# Editing an antibody Fv against ribosomal protein S11

The target is ribosomal protein S11 from Chlorarachniophyceae: MVITGGMINKFKIKIPLRNKDKIDKKCPFYGKINLRGRILRGKVRKIKMKSTVIIRIDYLKFLKKYNRFVKRHKNIPAHLSNLLTCKVGDIVIIAECRPISKTVRFNVIKVFSKVIPDA

The starting Fv, with heavy (HC) and light (LC) chains each numbered sequentially: VH: QVQLVQSGAEVKKPGASVKVSCKASGYTFTDYNINWVRQATGQGLEWMGGMDIADDFTGYAQKFQGRVTMTTNTAISTAYMELSSLRSEDTAVYYCVRTPGYPYLDYGDYEDDPWGQGTLVTVSS VL: QSVLTQPPSASGTPGQRVTISCSGSSSDISYYYISWYQQLPGTAPKLLIYSNSKRASGVPDRFSGSKSGTSASLAIGGLQSEDEADYYCAATDEFLPPYMVFGGGTRLTVL

Computed backbone of the complex, before any changes:
């Protein structure tokens, strides 16, 4: 198990059932990849082919000159295990891992499906 | 100067729905979360659900999943909570409360969670 | 859902120090921030303590909060008659989607 018990408890992760014959080695639940480093909350911006999703990460930056925080964002590509499903607009938790490719260094470990309010 | 002003008390029959409003002022509405908490007479506080307004994300307590809908109108800085299929045990005061949004904003040494004044909903036959 | 457990009542005399506990399963306390709310009769709750131990704006320093392991505590020193109220702990998390799980509440009587 590449995901830790601490991550499971902190983020209330439900480990997906291994209900597929082929699980990729980059899967954070059943694969052969270590999750270490940063854990970030983001919003799915774009779903790309080859099991990659683009995640918008918002963060605060302290501006010393103005003695205040400002809100900034960046887009991070992350691997999505074939055992998970997400849609554009979903909130996700991503965990840093060893480089999967030149640009992909994060894995999605939890998806919060967006609830559409009845307007 | 932050205020959350809720709509007035309501009397409903079992099976009806109620929609409570919470109008926010004195701050940027989309920078914070709005949570809904209810309290039956002589009972404790019960979280019903909450909204991350900036990310357009809503979470509901499991007990209320399927009966509660939380929405906003950002143009008028107002949050709404609608509870359907009312029963007598839904008689309570319903509060909205503002809590910090994500990412966490530093508000200095006076972090506060302002509450609305409460809305009494009475469900009786 | 996880349940935070508080004693249903507490009491003290003016000038004393009173503590109110808040306990739960290890996952309900260890991984969340604990806040404390005061509710005077007939009014909405008011935030006292956030992030386990930080006082909200305008809260006297005789109110203090702490968290250790699977338990959190609110301490009220120099007890005053106006402290007679209901007190609630809540588990919150700024990182995850909105979440506020309350304890059952403690009614504090000042004798």

All structures and binding effects here come from computation rather than experiment.

## Round 1: HC Pro103→Asn / LC Phe95→Tyr

HC Pro103, in CDR-H3, rests against target Asp58, Tyr59, Leu60 and Lys71. LC Phe95, in CDR-L3, sits among target Phe11, Ile39, Leu40, Arg41 and Ile93, with a backbone hydrogen bond to Arg41.

The variant is predicted to be a far poorer binder than the running best, the starting design. No reliable pose emerges. Both edits add polarity to largely nonpolar contacts, so either could be responsible.

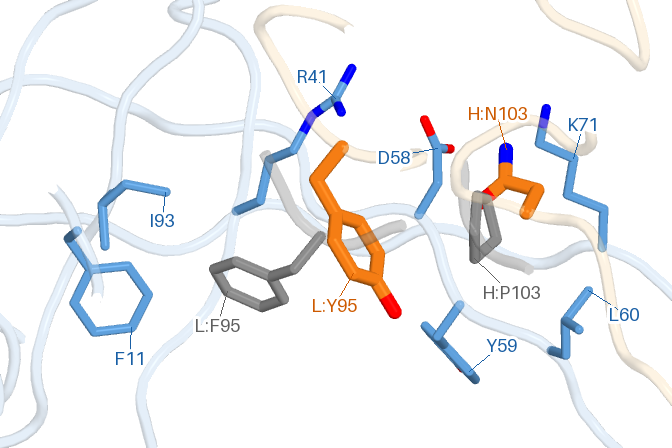
LC Phe95→Tyr / HC Pro103→Asn on the earlier pose, with old side chains gray, new ones orange and target residues, including Phe11, Arg41 and Leu60, blue. In every panel, a dashed line is a polar contact in that particular model; the text goes by what most predictions agree on, which may be fewer bonds.

## Round 2: HC Asp55→Tyr / HC Tyr102→Ser

HC Asp55, in CDR-H2, forms a salt bridge with target Arg41, touches Ile91 and lies near the like-charged Asp58. HC Tyr102 leans on the same arginine.

Predicted affinity falls sharply, and the placement becomes uncertain. Taking both a countercharge and an aromatic neighbour from Arg41 probably outweighs any relief of repulsion.

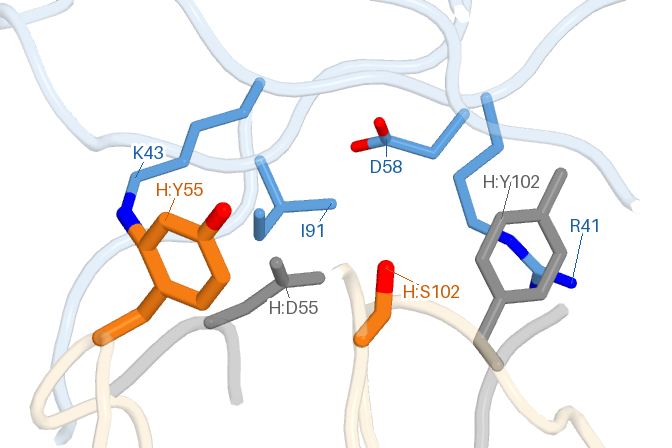
HC Asp55→Tyr / HC Tyr102→Ser beside target Arg41, Lys43, Asp58 and Ile91.

## Round 3: HC Asp52→Ser / HC Tyr104→Leu

HC Asp52 supplies another salt bridge to target Arg41, while HC Tyr104 only grazes target Leu60.

The computed call is greatly weakened binding, with no dependable pose. The lost charge is a plausible cause, though the tyrosine might also support CDR-H3's shape.

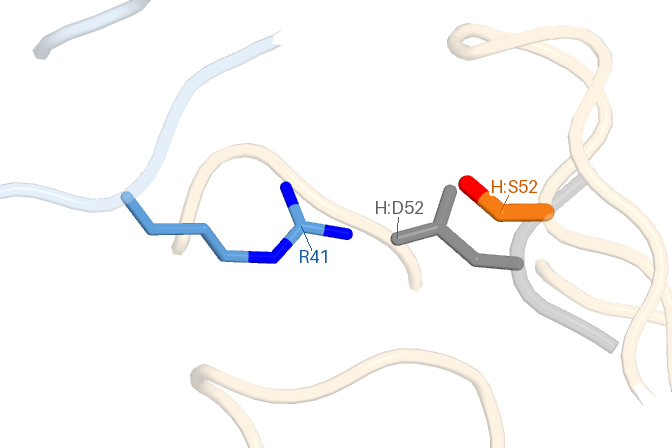
HC Asp52→Ser beside target Arg41.

## Round 4: HC Asp56→Thr / LC Pro97→Leu

HC Asp56 pairs with target Lys114, and LC Pro97 lies against target Phe112.

The predicted effect is inconsequential, so the starting design stays. In a shifted pose, HC Thr56 brushes target Lys43 and LC Leu97 meets Arg41. LC Tyr99 gains target Ile116, while LC Leu96 loses Phe11. The Lys114 salt bridge appears dispensable, or at least replaceable by packing.

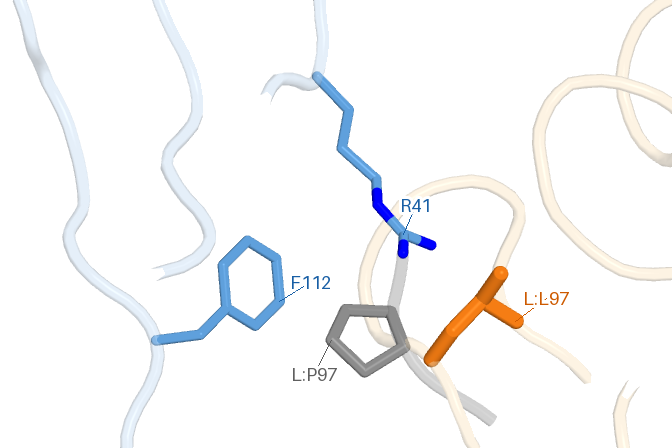
LC Pro97→Leu with target Arg41 and Phe112.

## Round 5: HC Phe57→Tyr / HC Pro103→Asn

HC Phe57 nestles against target Ile91, Phe112 and Lys114, and HC Pro103 covers the patch around target Leu60.

With these edits, the Fv is expected to bind far worse, and it cannot be placed reliably. Both variants carrying HC Asn103 fare badly, which casts suspicion on that polar amide without clearing the added hydroxyl.

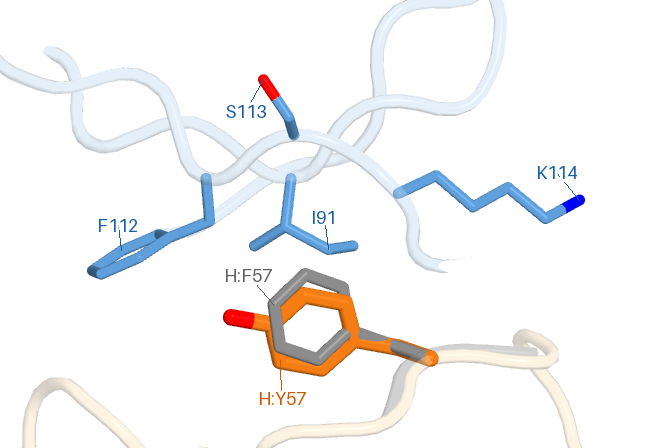
HC Phe57→Tyr on the earlier pose, near target Ile91, Phe112 and Lys114.

## Round 6: HC Phe57→Trp / LC Leu96→Ile

Here the HC ring against target Ile91, Phe112 and Lys114 grows larger. LC Leu96 touches target Phe11 and makes a backbone hydrogen bond to Arg41.

This is predicted to be a poorer binder than the running best. No trustworthy pose shows why, but the indole may crowd its site, or isoleucine's β-branch may disturb the CDR-L3 backbone.

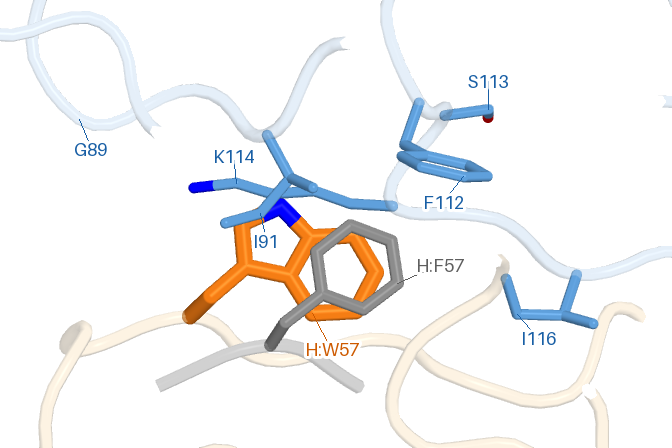
HC Phe57→Trp among target Ile91, Phe112, Lys114 and Ile116.

## Round 7: HC Pro103→Ile / LC Glu94→Pro

HC Pro103 contacts target Asp58, Tyr59, Leu60 and Lys71, whereas LC Glu94 hardly reaches target Arg41.

Modelled affinity rises, and this variant becomes the running best. HC Ile103 keeps target Asp58 and Leu60; LC Pro94 makes no lasting contact. The pose shifts, giving HC Asp31 a salt bridge to target Lys71, HC Trp47 contact with Ile116, and HC Tyr60 a main-chain hydrogen bond with Lys114. Some packing on target Phe112, Leu60 and Asn9 is lost. Isoleucine may suit the leucine patch, and proline may stiffen CDR-L3, but their contributions are not separated.

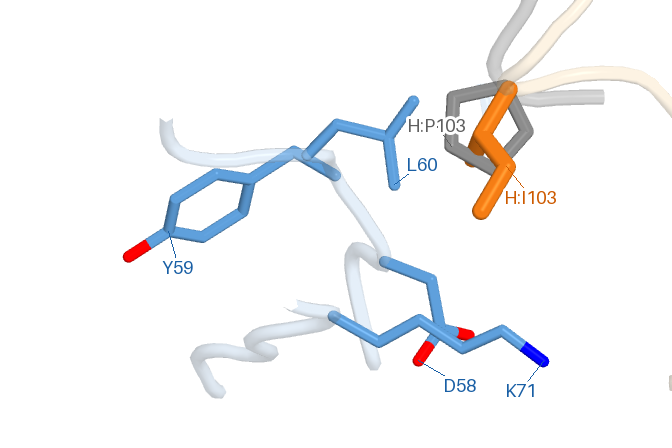
HC Pro103→Ile with target Asp58, Tyr59, Leu60 and Lys71.

## Round 8: HC Gly59→Gln / LC Tyr99→Phe

In the new running best, HC Gly59 of CDR-H2 just skims target Lys114, and LC Tyr99 rests on target Ile116.

The computed verdict is detrimental. HC Gln59 scarcely reaches target Phe112, and LC Phe99 has no stable partner. The shifted Fv regains packing on target Phe112, Ile39 and Leu40, but HC Trp47 loses Ile116, and HC Phe57 and Tyr60 lose Lys114. A looser hold on the target's C-terminal tail is the likely cost.

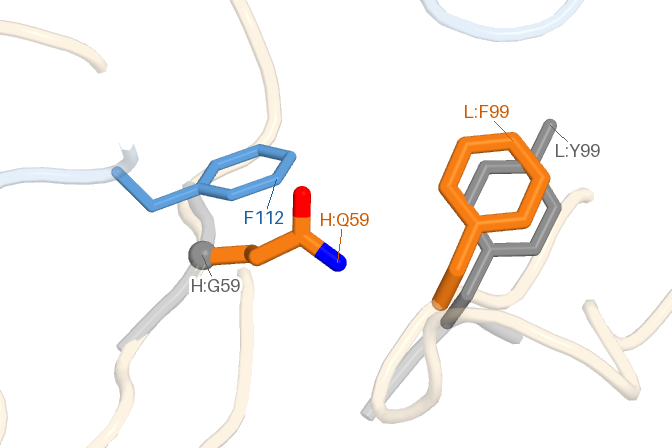
HC Gly59→Gln / LC Tyr99→Phe near target Phe112, with the old binder superposed on the new pose.

## Round 9: HC Gly59→Leu / HC Glu111→Ala

HC Gly59 offers target Lys114 almost no surface, and HC Glu111, in CDR-H3, has no persistent target contact.

The prediction is improved binding, and both edits carry forward. HC Leu59 lies against target Lys114 and Ile116, plausibly filling a gap beside the lysine's aliphatic stem. HC Ala111 still makes no steady contact, so any contribution from it is probably indirect.

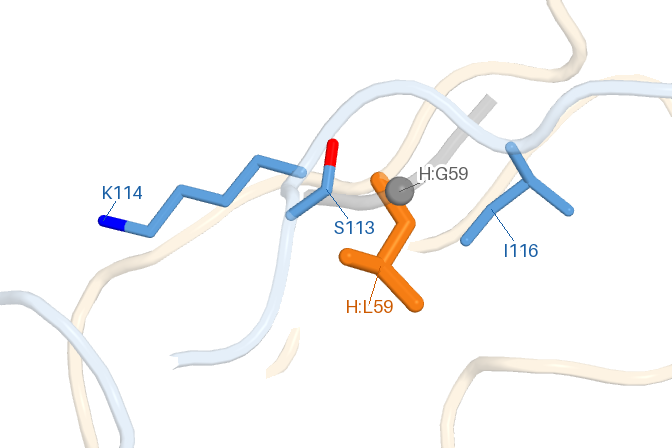
HC Gly59→Leu with target Ser113, Lys114 and Ile116.

## Round 10: HC Tyr102→Gln / LC Tyr32→Asp

Both tyrosines lie against basic target residues: HC Tyr102 on Arg41, and LC Tyr32, in CDR-L1, on Lys12.

The pair is computed to be severely detrimental, leaving no credible pose. Aspartate could in principle pair with lysine, but the aromatic surfaces may be worth more than the added charge.

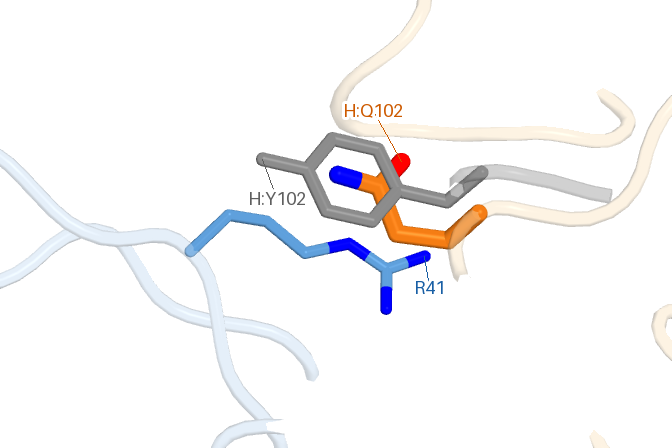
HC Tyr102→Gln on the earlier pose, beside target Arg41.

## Round 11: HC Leu59→Trp / HC Tyr102→Glu

HC Leu59 contacts target Lys114 and Ile116, while HC Tyr102 flanks target Arg41.

If both are replaced, the Fv is expected to bind far worse. Its position is unresolved. Tryptophan may be too bulky beside the tail, or glutamate may be a poor substitute for a ring against the arginine.

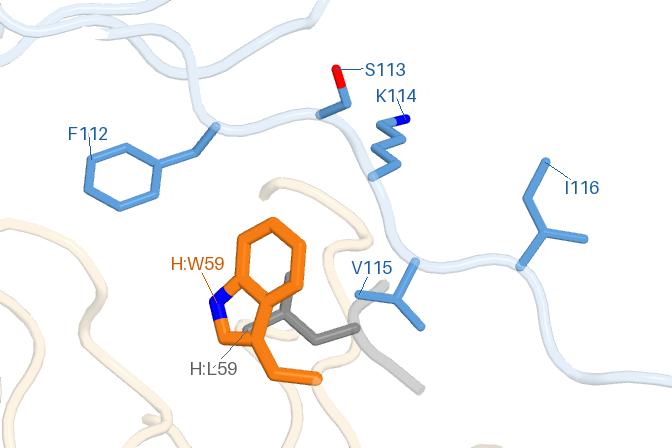
HC Leu59→Trp alongside target Phe112 through Ile116.

## Round 12: HC Leu59→Gly / HC Ile103→Pro

These reversions remove the leucine on target Lys114 and Ile116, and the isoleucine now touching target Asp58, Leu60 and Lys71. LC Pro94 and HC Ala111 remain.

The result is predicted to be a much poorer binder than the running best. HC Gly59 makes no steady contact, HC Pro103 touches target Tyr59 and Leu60, and HC Tyr107 loses target Leu60 and Phe69. The two aliphatic side chains therefore appear important as a pair, although their individual shares are unknown.

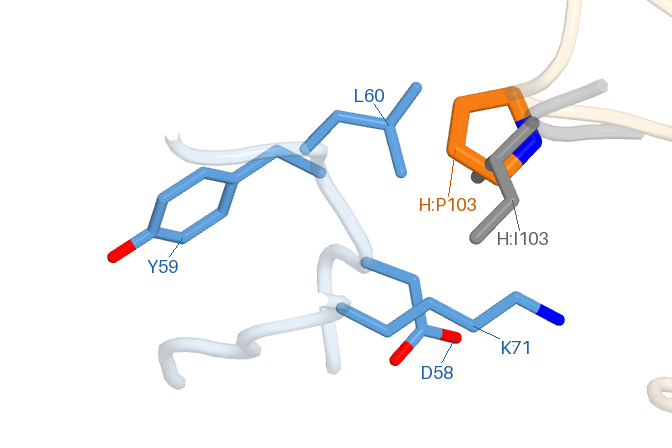
HC Ile103→Pro with target Asp58, Tyr59, Leu60 and Lys71.

## Round 13: LC Tyr32→Phe / LC Tyr99→Gly

LC Tyr32, against target Lys12, gives up its hydroxyl. LC Tyr99, against target Ile116, gives up its entire side chain.

Predicted affinity falls. Neither replacement holds a target contact. As in round 8, phenylalanine does not retain a tyrosine's contact, hinting that the hydroxyl matters, though the glycine alone could explain the drop.

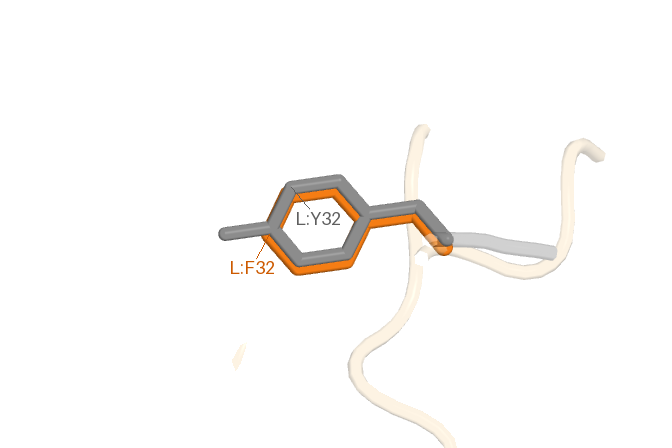
LC Tyr32→Phe, with the old binder on the new pose and no target residue near enough to draw.

## Round 14: HC Leu59→Ile / LC Asp93→Ile

HC Leu59 sits against target Lys114 and Ile116; LC Asp93 has only a glancing contact with target Phe112.

The modelled call is weakened binding. The pose shifts, HC Ile59 disengages, and HC Gln62 loses target Pro117. LC Ile93 reaches target Lys12, but LC Asp28 and Tyr31 release it. A salt bridge from HC Asp56 to target Lys114 and packing of HC Phe57 on Phe112 apparently cannot compensate. Altered branching at HC 59 or rearrangement around Lys12 could be responsible.

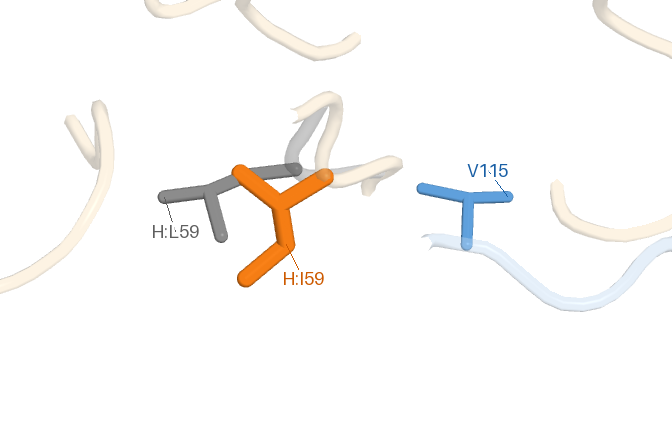
HC Leu59→Ile near target Val115, with the old binder on the new pose.

## Round 15: HC Tyr102→Thr / LC Tyr32→Arg

HC Tyr102 lies on target Arg41, and LC Tyr32 on target Lys12.

The predicted verdict is strongly detrimental, without a reliable pose. Threonine probably cannot cover Arg41 as a ring does, and the new arginine may repel Lys12.

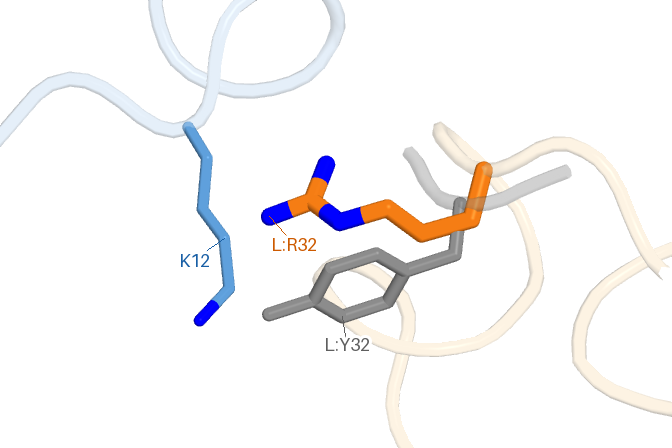
LC Tyr32→Arg on the earlier pose, beside target Lys12.

## HC Gly59→Leu / HC Pro103→Ile / HC Glu111→Ala / LC Glu94→Pro

The overall best is the round 9 design: VH: QVQLVQSGAEVKKPGASVKVSCKASGYTFTDYNINWVRQATGQGLEWMGGMDIADDFTLYAQKFQGRVTMTTNTAISTAYMELSSLRSEDTAVYYCVRTPGYIYLDYGDYADDPWGQGTLVTVSS VL: QSVLTQPPSASGTPGQRVTISCSGSSSDISYYYISWYQQLPGTAPKLLIYSNSKRASGVPDRFSGSKSGTSASLAIGGLQSEDEADYYCAATDPFLPPYMVFGGGTRLTVL

It is predicted to bind far better than the start, with moderate confidence in the modelled interface.

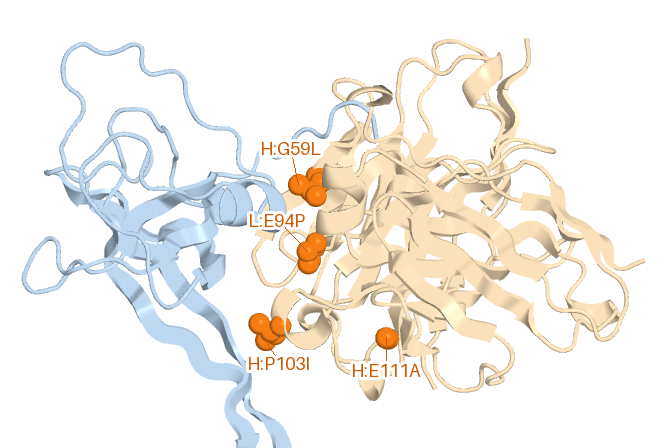
The final complex, with the target pale blue, the binder pale orange and side chains that differ from the start as orange spheres.

## What this target wants

The predictions favor acidic and aromatic partners together around the target's basic residues. Arg41 takes HC Asp55, HC Tyr102 and LC Phe95, whose ring also meets target Phe11, Ile93 and Phe112. Lys12 takes LC Asp28, Tyr31 and Tyr32, while Lys71 pairs with HC Asp31.

They also favor medium-sized aliphatic side chains at two sites: isoleucine at HC 103 against target Leu60, and leucine at HC 59 against target Lys114 and Ile116. That tail is further held by HC Trp47, HC Phe57 and LC Tyr99, and by main-chain hydrogen bonds from HC Tyr60 and Gln62.

Because edits come in pairs, warnings about single positions remain tentative. Still, the predictions argue against removing the acids at HC 52 and 55, replacing the tyrosines at HC 102, LC 32 and LC 99, or enlarging the phenylalanines at HC 57 and LC 95. They likewise disfavor asparagine at HC 103, and glycine or a polar, bulky or β-branched residue at HC 59.